# A helical minibinder against clostridial aspartate kinase

The starting design is a 91-residue minibinder that lays its first and third helices against aspartate kinase from Clostridia.

Target sequence: MNSKVKELVSNIVTENDVTLVSVYNLPNTTEAVSELFTCLAAEEINVDMISLTPSLTTKATVSFSAKDSDMTAVLKTIGRIKERFEDIRTDVNAENVIFTFEGERMRNIWGVSASVFTAFKQYNTQIKLITTSETSISCLIAGSDYGKAVKMLDEVFGIKRV

Starting design: SREELDEFIDELAEIFDEFKKSGNLEILAKRLKELIEKFGGDARRGYSWAVDLIELYVSLVAQKSGFDKEEVEEAAEEVLEELEEDFEEEE

Backbone model:
């Protein structure tokens, strides 16, 4: 589909063993969101991909990625937050992989993220979380889809990563 | 408290490390019940972080390792159900 996308992506970086953490029913206030991330920082957790989604007028869902190895510290954070915000509900989804598509030429061309998304769709791979910058696109997918993703990388982008 | 949470998580991790070696579901269930009774006595109906953390930890263990996911989830669920019944009787 997108041979021109191949020219725009110069490198693909992978990160294995990633957990997606989702905190539901958090009050949609600066105080509650700040408390969550302050507690994560106090546990020295390197939080990567972050999404904040309001669900209703007063509640929000916060999702973030962290290393599988940090989950004990994440659980401690959740316990502390639960003591203050008793209505939160948390889901954890372990064993994911992040693919980051990098390229300096991406800053000047629109539609690169749509092409990446279409490529994953063609290989029946659900993207659980996506973040972008002017020169990069990061996609979190299930570790069980790693083989399909590597095949897609080779066939669509001509870049092999393991 | 923070110290209480740290102790709870450390003991929970010990219980699952031991289970990884033994594979014995009856020991797992016994150790989880003992842990909940140690901390859950202070976590009556309005103090539920212990139950939530056990459920999260079980979910993580079931996803990550060679444990039989269904067996671990069943053992933990039985313990959590017993805890809920005890709280209802005391009210």
């Amino acid at each position: 589909m997108n041979s021109k996308v191949k020219e725009l992506v110069s490198n693909i970086v992978t990160e294995n063993d990633v957990t997606l953490v989702s905190v539901y029913n958090l009050p949609n206030t600066t105080e509650a969101v700040s408390e969550l991330f302050t507690c994560l920082a106090a546990e020295e957790i390197n939080v990567d991909m972050i999404s904040l989604t309001p669900s209703l007028t007063t509640k929000a869902t916060v999702s973030f990625s962290a290393k599988d190895s940090d989950m004990t510290a994440v659980l401690k954070t959740i316990g502390r937050i639960k003591e203050r915000f008793e209505d939160i509900r948390t889901d954890v989804n372990a064993e994911n992989v992040i693919f980051t598509f990098e390229g300096e030429r991406m800053r000047n061309i629109w539609g690169v993220s749509a092409s990446v998304f279409t490529a994953f769709k063609q290989y029946n791979t659900q993207i659980k979380l996506i973040t972008t910058s002017e020169t990069s696109i990061s996609c979190l997918i299930a570790g069980s889809d790693y083989g399909k993703a590597v095949k897609m990388l080779d066939e669509v982008f001509g870049i092999k990563r393991v | 408290s923070r110290e209480e949470l740290d102790e709870f998580i450390d003991e929970l991790a010990e219980i699952f490390d031991e289970f990884k070696k033994s594979g014995n579901l009856e020991i797992l269930a016994k150790r989880l019940k003992e842990l909940i009774e140690k901390f859950g006595g202070d976590a009556r109906r309005g103090y539920s972080w212990a139950v939530d953390l056990i459920e999260l930890y079980v979910s993580l263990v079931a996803q990550k390792s060679g444990f039989d996911k269904e067996e671990v989830e069943e053992a933990a669920e039985e313990v959590l159900e017993e805890l809920e019944e005890d709280f209802e009787e005391e009210e």

Helix 1 rests on the target helix spanning Met71 to Glu83. Helix 3 follows the same helix and reaches the neighboring strand around target Val92. All structures and binding effects described here are computed, not measured. Each variant is built on and compared with the reference, the best design up to that point.

## 1. Leu5Arg and Trp49Asn

This variant is modeled with Leu5Arg and Trp49Asn, which appear to impair binding. In the reference, Leu5 lies against target Gly79 and Arg80, and Trp49 covers target Lys82 and Glu83. The variant has no reliable placement, perhaps because it loses nonpolar surface at both sites and puts a positive charge near Arg80.

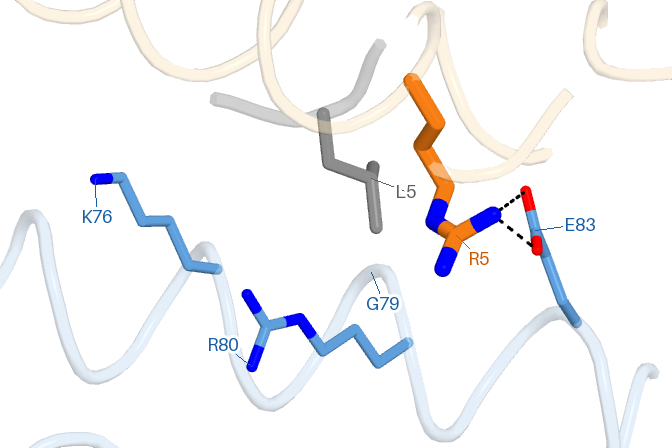
Leu5Arg near target Gly79 and Arg80, with the old side chain gray, the new one orange and target residues blue. Dashes in these pictures mark polar contacts in a single prediction; some don't hold up in repeat predictions, and the text doesn't count them.

## 2. Gln63Glu and Ser65Asn

Against the reference, the Gln63Glu and Ser65Asn variant ranks lower for predicted binding. Gln63 hydrogen-bonds to the backbone of target Val92 and Ala94, while Ser65 has no lasting contact. Glutamate cannot donate hydrogen bonds as an amide does, which may explain why the binder no longer settles convincingly.

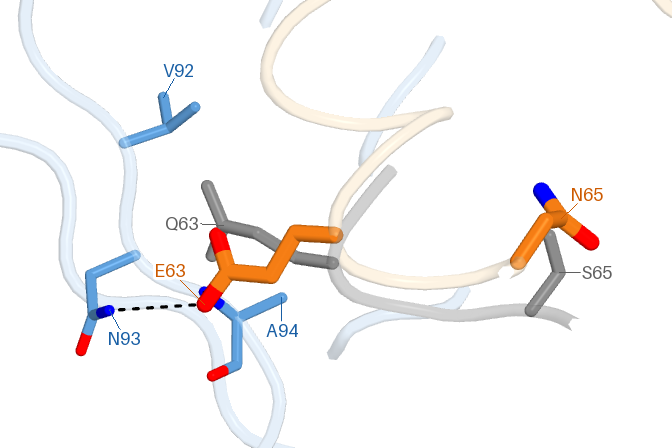
Gln63Glu and Ser65Asn, with target Val92, Asn93 and Ala94.

## 3. Leu5Phe and Gln63Asp

All told, the Leu5Phe and Gln63Asp variant is predicted to bind more weakly. Its position on the target is uncertain. Phenylalanine may be too bulky for leucine's place over target Gly79, and aspartate lacks both the reach and the donor group that Gln63 offers the target backbone.

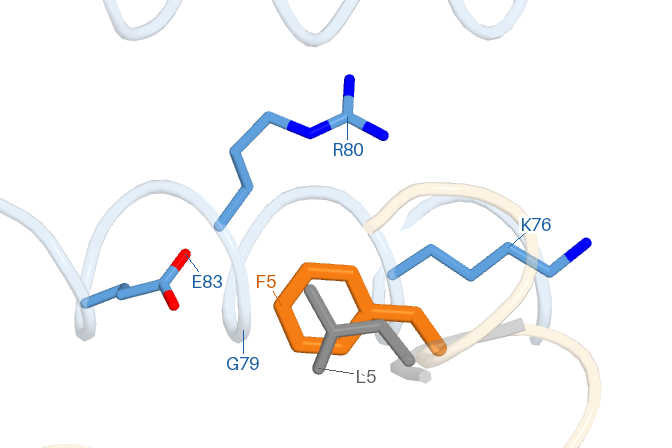
Leu5Phe beside target Gly79 and Arg80.

## 4. Asp10Glu and Lys64Pro

With Asp10Glu and Lys64Pro, computed affinity seems lower than that of the reference. Asp10 only grazes target Lys76, whereas Lys64 forms a salt bridge with target Asp68 and leans on Ala94. Proline removes that charge and tends to break helices, a plausible reason why no dependable complex emerges.

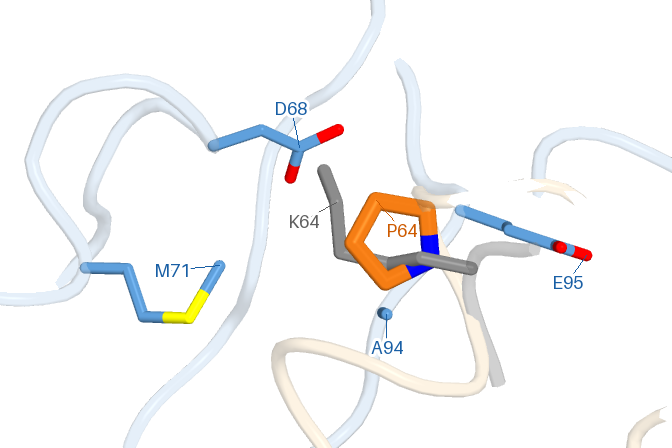
Lys64Pro with target Asp68, Ala94 and Glu95.

## 5. Phe16Tyr and Ser59Lys

For Phe16Tyr and Ser59Lys, the predicted binding verdict is favorable. Ser59 hardly reaches target Val92, but the longer lysine lies against it and forms a salt bridge with target Asp91. Tyr16 meets target Met71, where phenylalanine had no stable contact. Either could account for the gain, and both carry into the new reference.

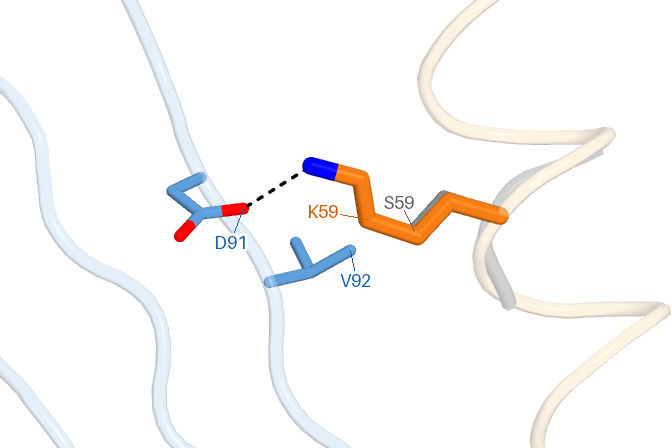
Ser59Lys beside target Asp91 and Val92.

## 6. Arg2Tyr and Trp49Tyr

Modeling Arg2Tyr with Trp49Tyr suggests impaired binding. Tyr2 replaces a positive charge close to target Arg80 with a ring that rests on Arg80 and Glu83. Tyr49 keeps tryptophan's partners, target Lys82 and Glu83. These contacts do not explain the decline.

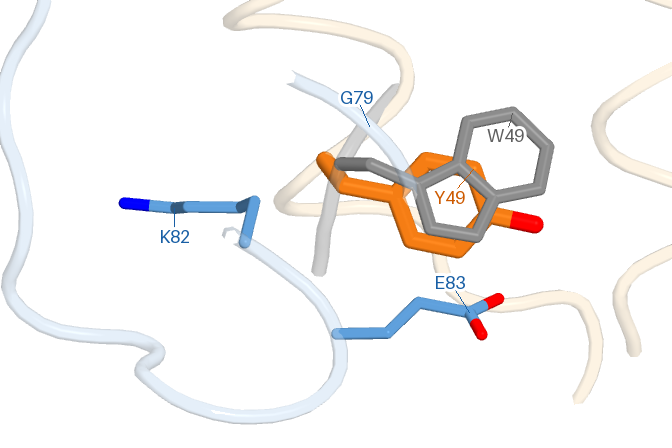
Trp49Tyr against target Lys82 and Glu83.

## 7. Ser1Gly and Trp49Gln

The Ser1Gly and Trp49Gln variant ranks far below the reference for predicted binding. Ser1 only brushes target Glu83, so the loss of Trp49 from target Lys82 and Glu83 is the likelier cause. As with Asn49, a polar amide here coincides with a binder that cannot be placed reliably.

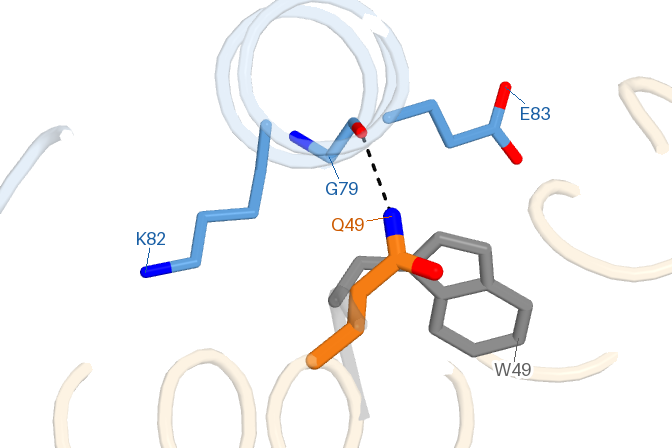
Trp49Gln near target Lys82 and Glu83.

## 8. Arg2Phe and Glu91Gln

Overall, the Arg2Phe and Glu91Gln variant is expected to bind more strongly. Phe2 packs against target Arg80, where arginine faced a like charge, and binder Ser1 gains a backbone hydrogen bond to target Glu83. Binder residue 91 stays off the interface. Relief of repulsion may help, although Tyr2 offered that too, in a variant that lost ground. Both mutations are kept.

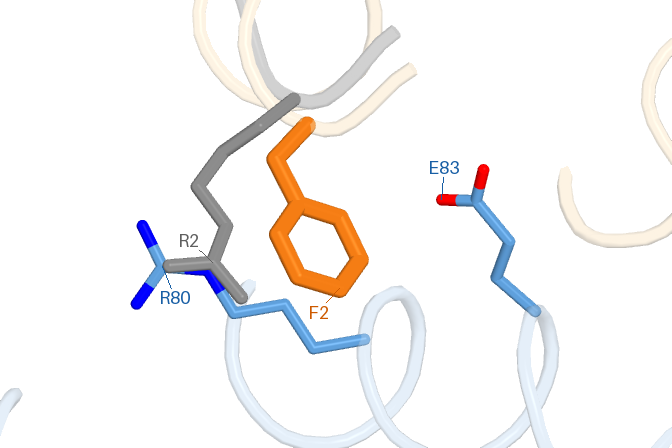
Arg2Phe with target Arg80 and Glu83.

## 9. Trp49Ile and Tyr57Phe

The Trp49Ile and Tyr57Phe variant appears to have higher computed affinity than the reference. Ile49 retains target Lys82 and Glu83 but no longer reaches Gly79, so a large ring is evidently dispensable here. Phe57 touches target Met71 and Leu75 as tyrosine did, and shedding the hydroxyl may suit those nonpolar neighbors. Ser1 loses its hydrogen bond, but the pair is carried forward.

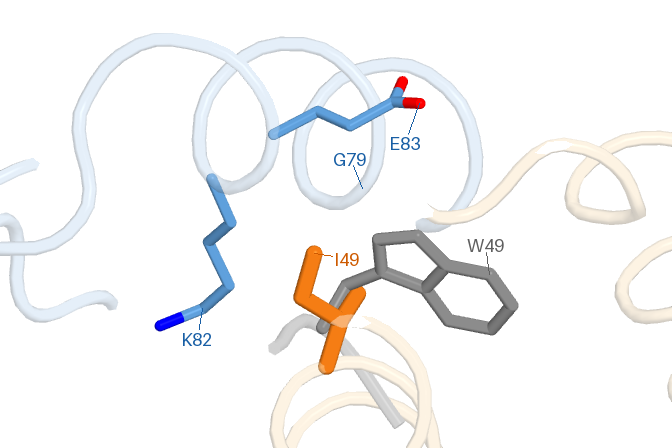
Trp49Ile beside target Gly79, Lys82 and Glu83.

## 10. Lys20Met and Leu60Phe

Lys20Met with Leu60Phe earns a favorable binding prediction. Residue 20 has no regular target contact in either form. Phe60 keeps leucine's contacts with target Met71 and Ala94 and trades Val92 for Asp68, so the ring may fill the space between helix and strand better. Binder Lys64 regains its salt bridge to Asp68, and Asp10 replaces Asp6 as the charged partner of target Lys76. This becomes the reference.

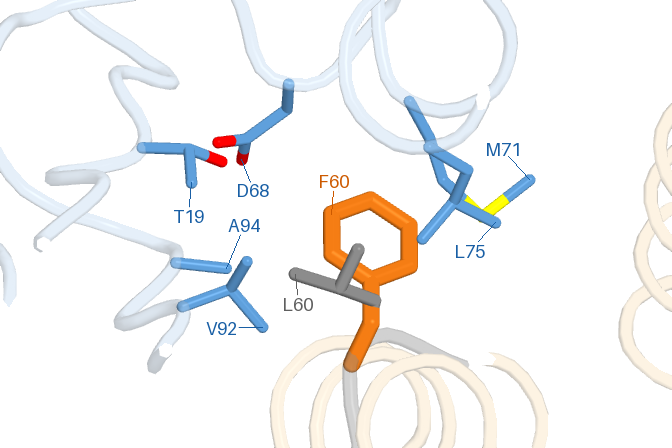
Leu60Phe among target Asp68, Met71, Val92 and Ala94.

## 11. Leu12Ile and Gln63Thr

In the model, Leu12Ile and Gln63Thr appear to weaken binding. Ile12 makes firmer contact with target Leu75 than leucine does. Thr63 still hydrogen-bonds to the backbone of target Ala94 but loses the bond to Val92. The shorter side chain probably cannot span both, and both new residues are β-branched, which helices tend to disfavor.

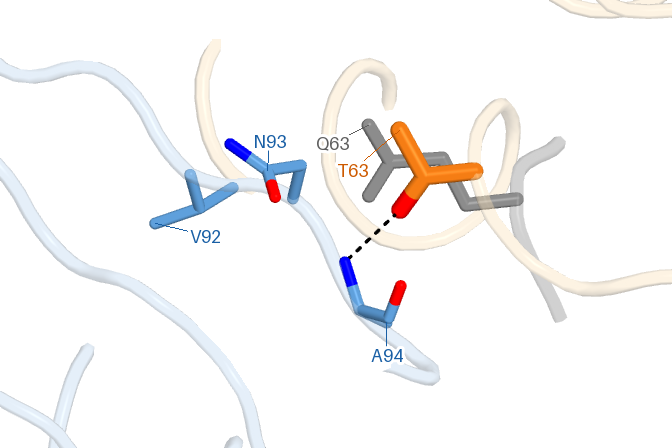
Gln63Thr along target Val92, Asn93 and Ala94.

## 12. Leu5Ile and Ile49Leu

Set against the reference, the Leu5Ile and Ile49Leu variant ranks lower for modeled binding. Residue 5 leaves target Gly79 and Arg80 for Glu83, while residue 49 loses Glu83 and keeps Lys82. Both swaps are between isomers, suggesting that shape matters as well as hydrophobicity.

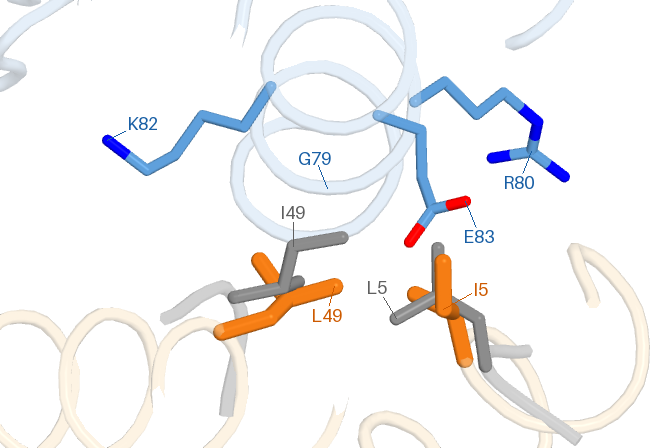
Ile49Leu and Leu5Ile, with target Gly79, Arg80, Lys82 and Glu83.

## 13. Asp52Val and Leu56Ser

On balance, the Asp52Val and Leu56Ser variant is predicted to bind about as well as the reference. Val52 replaces a salt bridge to target Lys82 with packing. Leu56 spans target Leu75, Ile78 and Thr90 to Val92, whereas serine keeps only Val92. New hydrogen bonds from binder Lys59 and Gln63 to target Asn93, and a salt bridge from Lys64 to target Asp17, may compensate. The reference stays unchanged.

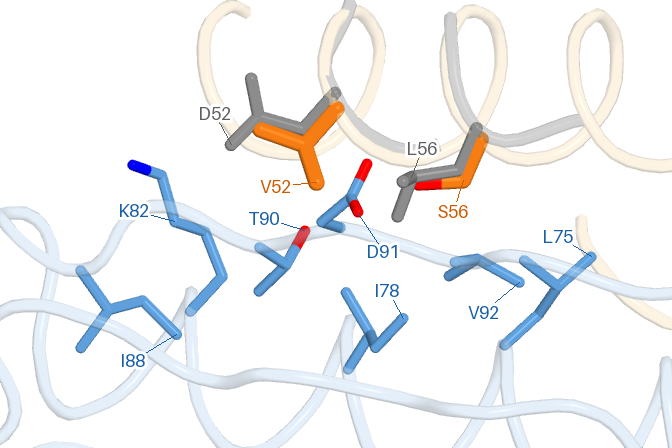
Leu56Ser and Asp52Val, with target Leu75, Ile78, Lys82 and Val92.

## 14. Asp6Glu and Phe60Lys

With Asp6Glu and Phe60Lys, expected affinity falls far below that of the reference, and the binding arrangement becomes uncertain. Asp6 touches target Lys76 and pairs with Arg80, and glutamate preserves its charge. The more drastic change is Lys60, which probably brings a poorly tolerated charge to the ring's place against target Met71 and Ala94.

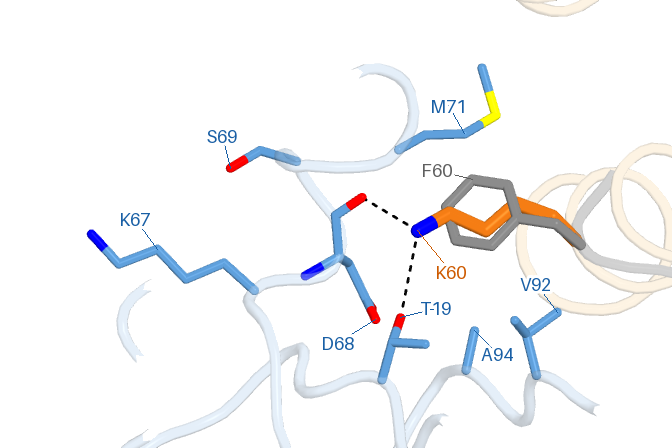
Phe60Lys near target Asp68, Met71 and Ala94.

## 15. Leu5Lys and Phe60Asp

The predicted verdict on Leu5Lys and Phe60Asp is strongly unfavorable. Lys5 gives up target Gly79 and Arg80 and scarcely reaches Glu83. Asp60 keeps only target Met71 and may be repelled by Asp68. Binder Ile9 also loses target Thr72 and Leu75. Together with Lys60, this suggests that neither charge suits position 60.

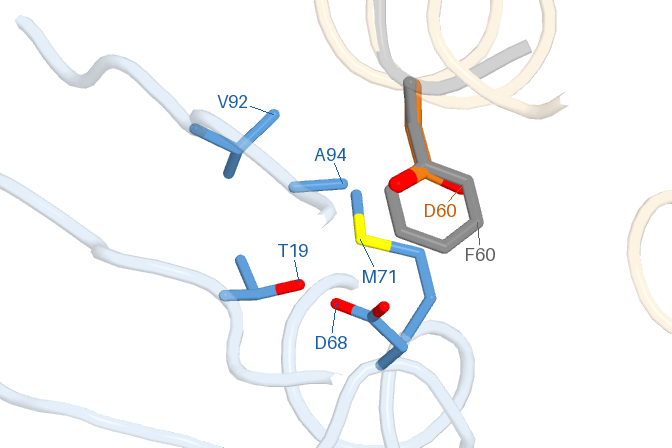
Phe60Asp with target Asp68, Met71 and Ala94.

## 16. Phe2Met and Lys64Arg

As modeled, Phe2Met and Lys64Arg appear to impair binding greatly. Phe2 by now only skims target Glu83, while Met2 rests on Arg80. Arg64 keeps lysine's salt bridges to target Asp68 and Glu95, and adds contact with Ala94 and a hydrogen bond to the Asp68 backbone. The contacts give no reason for the drop.

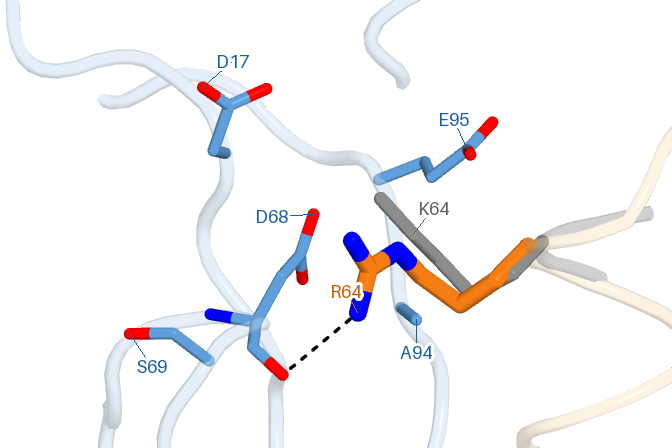
Lys64Arg beside target Asp68, Ala94 and Glu95.

## The final design

The best design overall is variant 10, which ranks far above the start in predicted binding and has a confidently modeled interface. It carries Arg2Phe, Phe16Tyr, Lys20Met, Trp49Ile, Tyr57Phe, Ser59Lys, Leu60Phe and Glu91Gln.

Final sequence: SFEELDEFIDELAEIYDEFMKSGNLEILAKRLKELIEKFGGDARRGYSIAVDLIELFVKFVAQKSGFDKEEVEEAAEEVLEELEEDFEEEQ

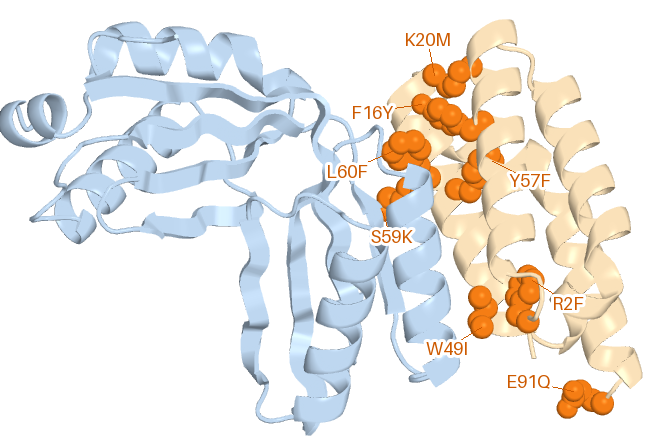
The final complex, with the target pale blue, the binder pale orange and side chains that differ from the start as orange spheres.

## What this target wants

Mutations come in pairs, so individual preferences are inferences. The predictions favor nonpolar side chains along the target helix: Leu5 over Gly79 and Arg80, Ile9 and Leu53 against Leu75, Ile49 on Lys82 and Glu83, and Phe60 between Met71 and Ala94. Binder Leu56 makes broad contact, yet can give way to serine alongside Asp52Val at no clear predicted cost.

Around this core, the favored design matches charges. Binder Asp6, Asp10 and Asp52 meet target Arg80, Lys76 and Lys82, respectively, while binder Lys59 meets target Asp91 and Lys64 meets Asp68 and Glu95. Binder position 63 is best served by glutamine, whose long amide reaches the backbone of target Val92 and Ala94.

The predictions argue against charges at binder positions 5 and 60, polar amides at 49, acidic or shorter residues at 63, and proline at 64. Even conservative swaps, such as Leu5Ile or Lys64Arg, occur in variants with weaker predicted binding, and added contacts alone do not guarantee a better design.